Biochemist: Which surface does this antibody Fv cover? Its target is a Ner winged helix-turn-helix DNA-binding domain-containing protein from Deltaproteobacteria bacterium RIFOXYD12_FULL_56_24.

Target: MDNQKPPQKPAERRAWIKYRLELAGYNFAKLSREHGLYRTAAKIALDKPYPRMERAIAEKIGVPPEVIWPERYQPVKQNSKRRRHKQ

Starting Fv: VH: QVQLQESGPGLVAPSQSLSITCTVSGFSLTSYDVNWVRQPPGKGLEWLGMIESDGDTYYNSALKSRLSISKDNSKSQVFLKMNSLHTDDTARYYCARAYKDGLDYWGQGTTLTVSS VL: DIVLTQSPASLSASVGETVTITCRASGNIRKFLAWYQQKQGKSPQLLVYSASNLADGVPSRFSGSGSGTQYSLKINSLQPEDFGSYYCQHGWSDPSTFGGGTKLEIK

Structural biologist: It covers a patch of helices and loops that includes target Lys18, Arg33, Tyr38, Arg39 and Lys43. I mark binder residues HC or LC, for heavy or light chain, and number each chain sequentially. All the structures and binding effects here are computed, not measured.

Biochemist: What does HC D56Y do?

Structural biologist: HC Asp56, in CDR-H2, forms salt bridges with target Lys18 and Lys43. Tyrosine is expected to hurt, so the starting design remains our baseline. The mutant has no reliable placement, plausibly because a neutral ring cannot replace the charge pairing.

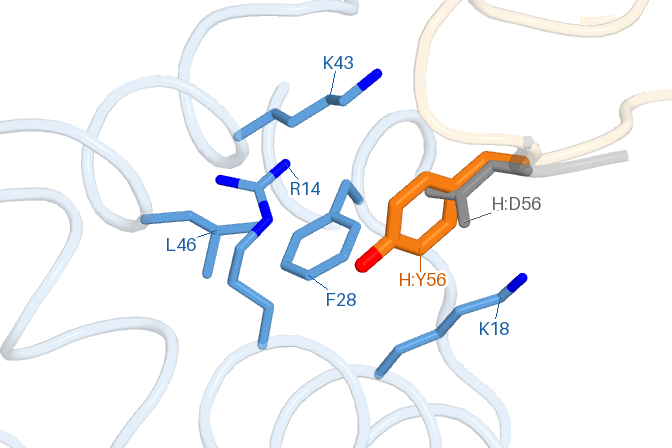
HC D56Y near target Lys18 and Lys43, with the old side chain gray, the new one orange and target residues blue. Each close-up shows one of several predicted models, with close polar atoms joined by dashes; the text goes by what most predictions agree on, which may be fewer bonds.

Biochemist: What about HC Y32S/Y58F with LC G91L?

Structural biologist: HC Tyr32 has no consistent contact, HC Tyr58 rests against target Asn27 and Ala29, and LC Gly91 grazes target Arg39. This mutant comes out ahead in the prediction and becomes the baseline.

HC Phe58 now lies against target Arg39, LC Leu91 brushes target Arg33, and HC Ser32 stays unengaged. Elsewhere, HC Asp33 gains a hydrogen bond to target Tyr38, and LC Phe32 meets target Gly36. Aromatic rings suit arginine's flat, charged group, but no single mutation can take the credit.

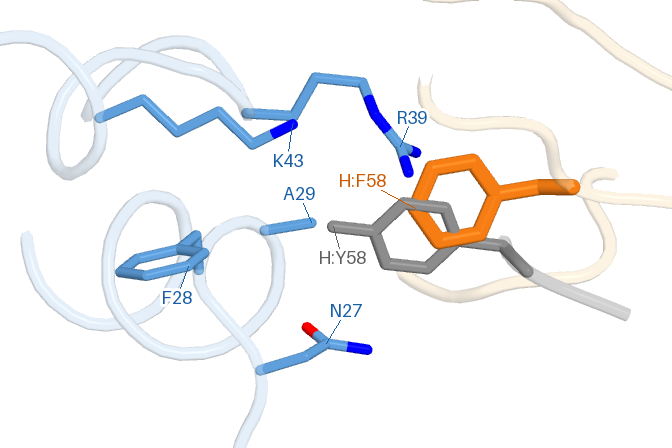
HC Y58F beside target Asn27, Ala29 and Arg39.

Biochemist: How does LC F32D fare?

Structural biologist: LC Phe32, in CDR-L1, covers target Arg33 and Gly36. Aspartate is predicted to destabilize the complex severely, and no convincing arrangement emerges. Even beside an arginine, this position seems to need a broad packing surface more than a negative charge.

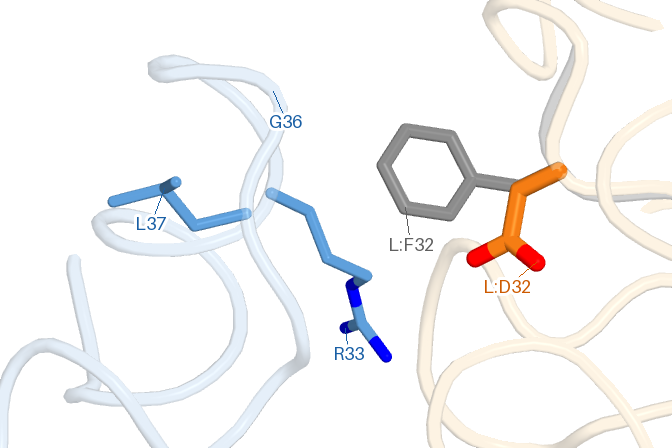
LC F32D with target Arg33, Gly36 and Leu37.

Biochemist: And HC D33S with LC L91F/S93A?

Structural biologist: HC Asp33, in CDR-H1, sits against target Tyr38 and hydrogen-bonds to it, while LC Leu91 and Ser93, in CDR-L3, skim target Arg33. The combination is expected to reduce affinity.

LC Phe91 makes a backbone hydrogen bond to target Arg33, and LC Asp94 gains a hydrogen bond to target Asn27. However, HC Ser33 and LC Ala93 hold no steady contact, HC Phe58 leaves target Arg39, and LC Phe32 leaves target Gly36. Those losses probably outweigh the gains.

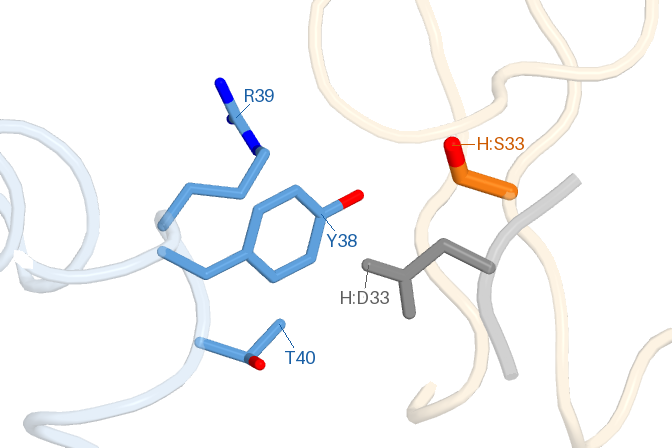
HC D33S near target Tyr38, Arg39 and Thr40.

Biochemist: What happens with HC K100D and LC L91Y/S93V?

Structural biologist: HC Lys100, in CDR-H3, just reaches target Tyr38, and both LC residues lightly touch target Arg33. The mutant comes out behind in the prediction. LC Tyr91 settles against that arginine, HC Asp100 remains marginal and LC Val93 disengages. LC Phe32 again loses target Gly36, which may be part of the cost.

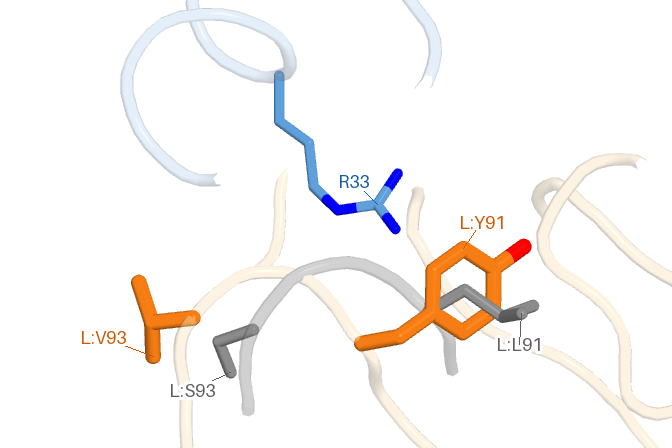
LC L91Y/S93V beside target Arg33.

Biochemist: What of HC E52G/D56I with LC F32G?

Structural biologist: HC Glu52 pairs with target Arg39 and Lys43 and leans on Thr40. HC Asp56 pairs with target Lys18 and Lys43, and LC Phe32 covers target Arg33 and Gly36. Replacing all three is expected to hurt badly, leaving no dependable binding mode. Removing charge pairs and ring packing together is the likely cause, though their shares cannot be separated.

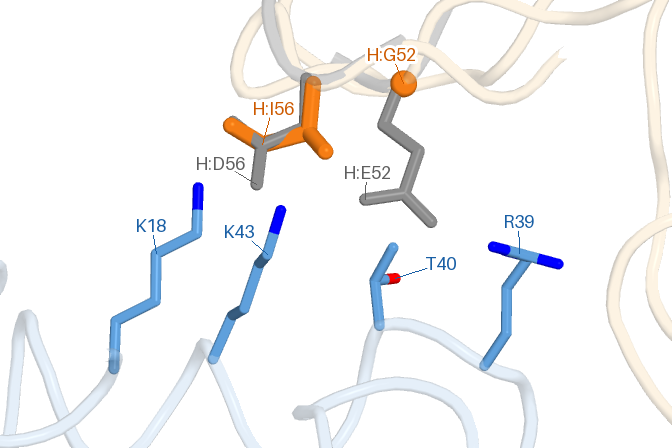
HC E52G/D56I with target Lys18, Arg39, Thr40 and Lys43.

Biochemist: How about HC F58W with LC L91H/D94H?

Structural biologist: HC Phe58 rests on target Arg39, LC Leu91 brushes target Arg33, and LC Asp94 forms salt bridges with both arginines. These mutations are predicted to destabilize the complex greatly. The new contacts are uncertain, but histidine cannot supply aspartate's negative charge, and tryptophan may crowd the site.

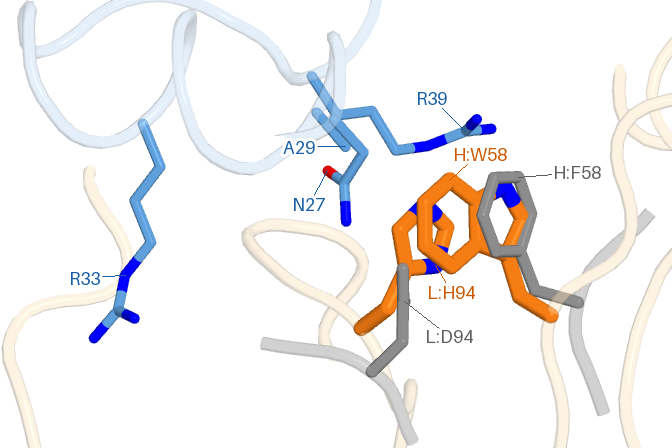
LC D94H and HC F58W near target Arg33 and Arg39.

Biochemist: And HC F58D with LC L91Y/W92Y?

Structural biologist: HC Phe58 and LC Leu91 have those same contacts. LC Trp92 lies across target Arg33 and Glu34, with a backbone hydrogen bond to the arginine. In the prediction this mutant falls far behind, without a trustworthy placement. Losing the HC ring may matter, but the LC mutations could also contribute.

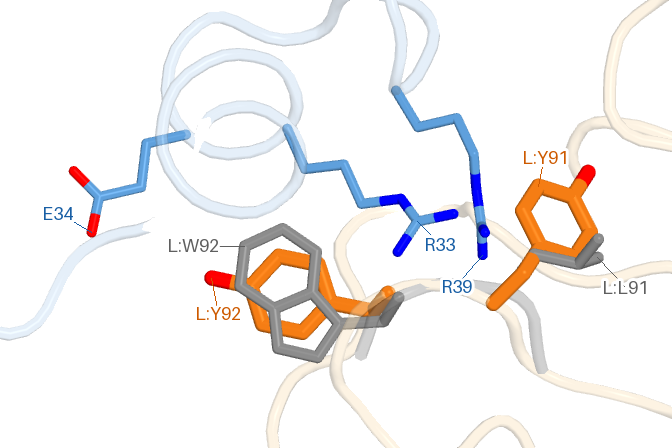
LC L91Y/W92Y with target Arg33, Glu34 and Arg39.

Biochemist: What does LC S93Y do alone?

Structural biologist: LC Ser93 makes only glancing contact with target Arg33. Tyrosine is expected to reduce affinity. It engages that arginine no better, while HC Asp33 loses its hydrogen bond to target Tyr38 and LC Phe32 loses target Gly36. The added bulk may shift how both chains sit.

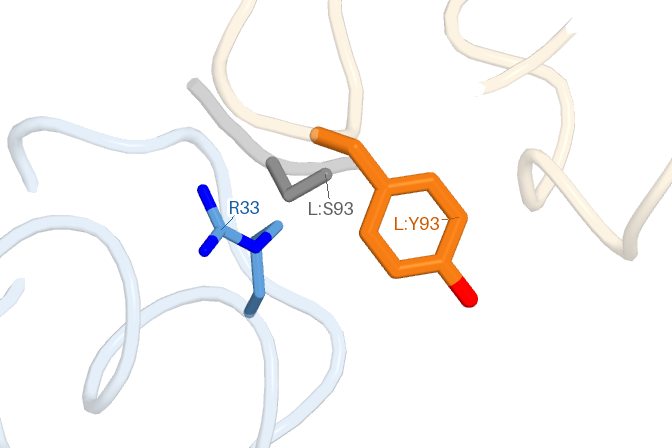
LC S93Y beside target Arg33.

Biochemist: And HC F58S?

Structural biologist: That replaces the ring lying against target Arg39. Serine is expected to hurt a great deal, and the binding geometry becomes uncertain. A small polar side chain probably cannot cover the arginine, which also fits the mutant carrying aspartate here.

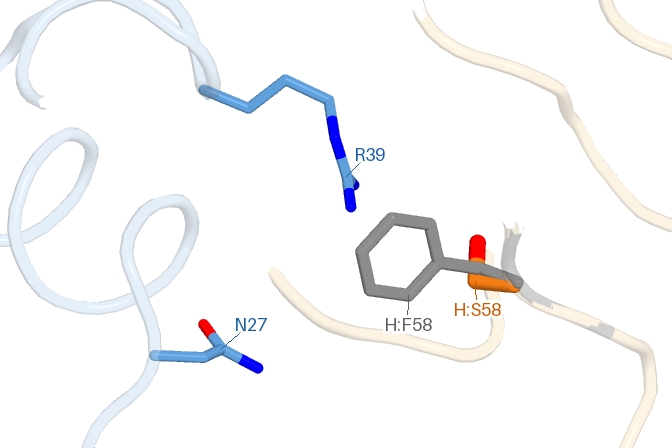
HC F58S near target Asn27 and Arg39.

Biochemist: Where does HC K100P with LC L91A/S93D land?

Structural biologist: The old contacts are all faint: HC Lys100 with target Tyr38, and the LC pair with target Arg33. The mutant comes out behind in the prediction.

HC Pro100 makes a backbone hydrogen bond to target Tyr38, LC Asp93 forms a salt bridge with target Lys30, and LC Ala91 still grazes target Arg33. LC Trp92 loses its packing against target Glu34. These contacts do not readily explain the result.

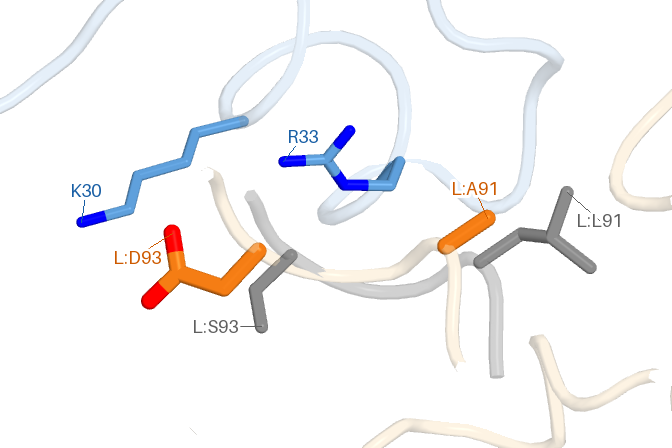
LC L91A/S93D with target Lys30 and Arg33.

Biochemist: What is the effect of HC D101L?

Structural biologist: HC Asp101, in CDR-H3, only skims target Tyr38. Leucine is predicted to destabilize the complex sharply, and no reliable arrangement appears. So slight a contact cannot explain that; perhaps the aspartate supports the loop's shape or complements the target's positive charge.

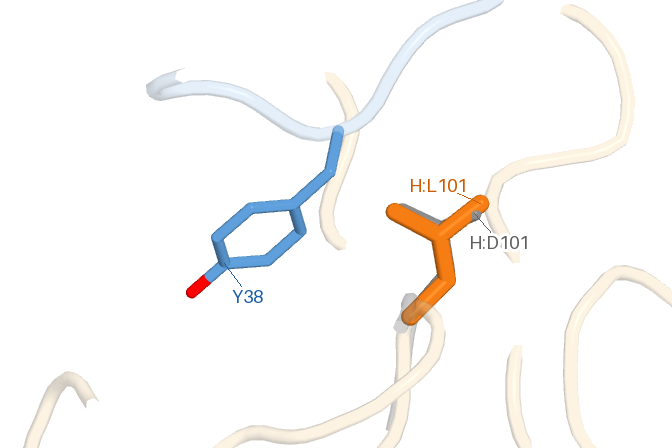
HC D101L beside target Tyr38.

Biochemist: What about LC W92G?

Structural biologist: LC Trp92 spans target Arg33 and Glu34, and its backbone hydrogen-bonds to the arginine. Glycine is expected to enhance affinity, and this mutant becomes the baseline. LC Gly92 merely brushes target Arg33, so direct contacts do not account for the gain. Less bulk or a freer backbone may let the neighboring residues settle better.

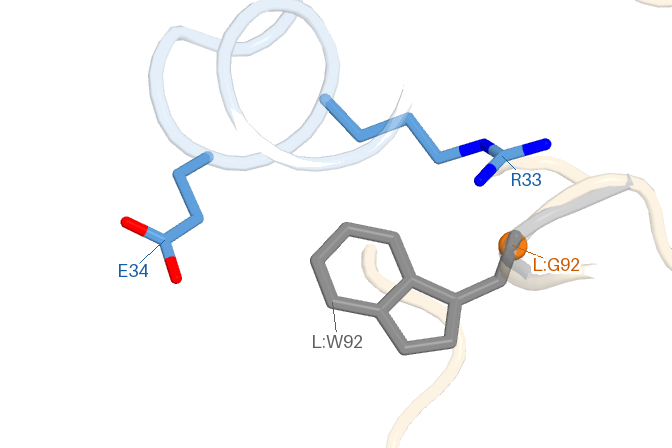
LC W92G near target Arg33 and Glu34.

Biochemist: How does HC D33A compare?

Structural biologist: HC Asp33 holds target Tyr38 through packing and a hydrogen bond. Alanine comes out far behind the new baseline in the prediction, with no credible placement. Its methyl group cannot accept a hydrogen bond, the likely problem. The earlier serine, shorter than aspartate, also failed to keep this contact.

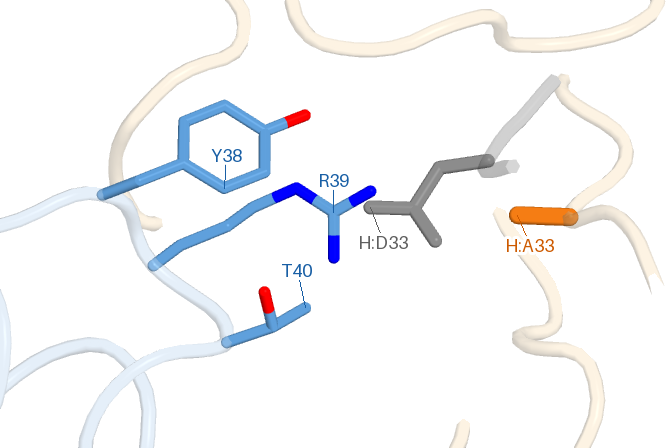
HC D33A with target Tyr38, Arg39 and Thr40.

Biochemist: And LC G92F?

Structural biologist: LC Gly92 lightly touches target Arg33. Phenylalanine is expected to hurt, so glycine stays. The ring does rest against the arginine, but as with tryptophan, that contact may not repay the added bulk or lost flexibility.

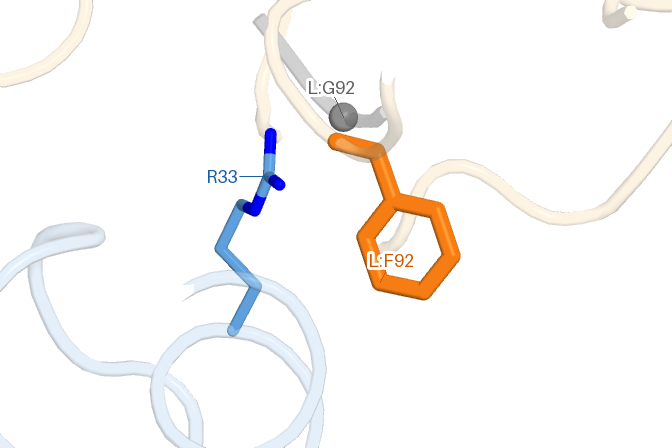
LC G92F beside target Arg33.

Biochemist: Which design is best overall?

Structural biologist: The one carrying HC Y32S/Y58F and LC G91L/W92G. It comes out far ahead of the start in the prediction, with moderate confidence in the modelled interface.

Final Fv: VH: QVQLQESGPGLVAPSQSLSITCTVSGFSLTSSDVNWVRQPPGKGLEWLGMIESDGDTFYNSALKSRLSISKDNSKSQVFLKMNSLHTDDTARYYCARAYKDGLDYWGQGTTLTVSS VL: DIVLTQSPASLSASVGETVTITCRASGNIRKFLAWYQQKQGKSPQLLVYSASNLADGVPSRFSGSGSGTQYSLKINSLQPEDFGSYYCQHLGSDPSTFGGGTKLEIK

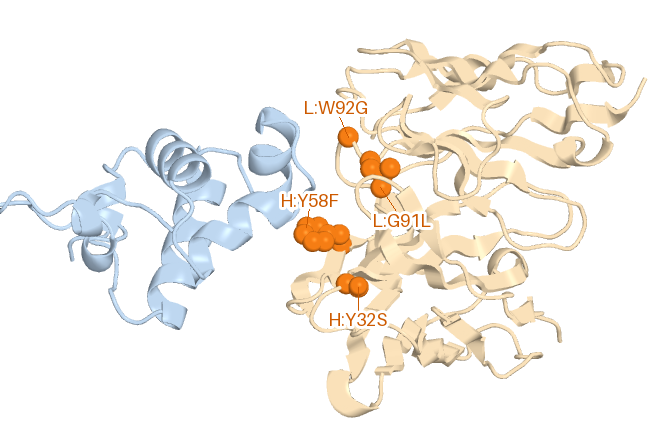
The whole final complex, with the target pale blue, the binder pale orange and side chains that differ from the start as orange spheres.

Biochemist: So what does this target want from a binder?

Structural biologist: The predictions favor acidic side chains facing its basic ones. In the final model, HC Glu52, Asp54 and Asp56 surround target Lys43, with the first also pairing with target Arg39 and the second with target Arg14. LC Asp94 bridges target Arg33 and Arg39. Aspartate is also preferred at HC 33, where it hydrogen-bonds to target Tyr38, and at HC 101, for less clear reasons.

They also favor well-placed packing: HC Phe58 alongside HC Met50 on target Arg39, and LC Phe32 across target Arg33, Gly36 and Leu37. In CDR-L3, the favored design has LC Leu91 making a backbone hydrogen bond to target Arg33, followed by the small LC Gly92 and Ser93.

The predictions argue against removing the acids, trading either phenylalanine for a small polar residue, or putting rings at LC 92 or 93. An extra local contact can come with a poorer predicted fit overall.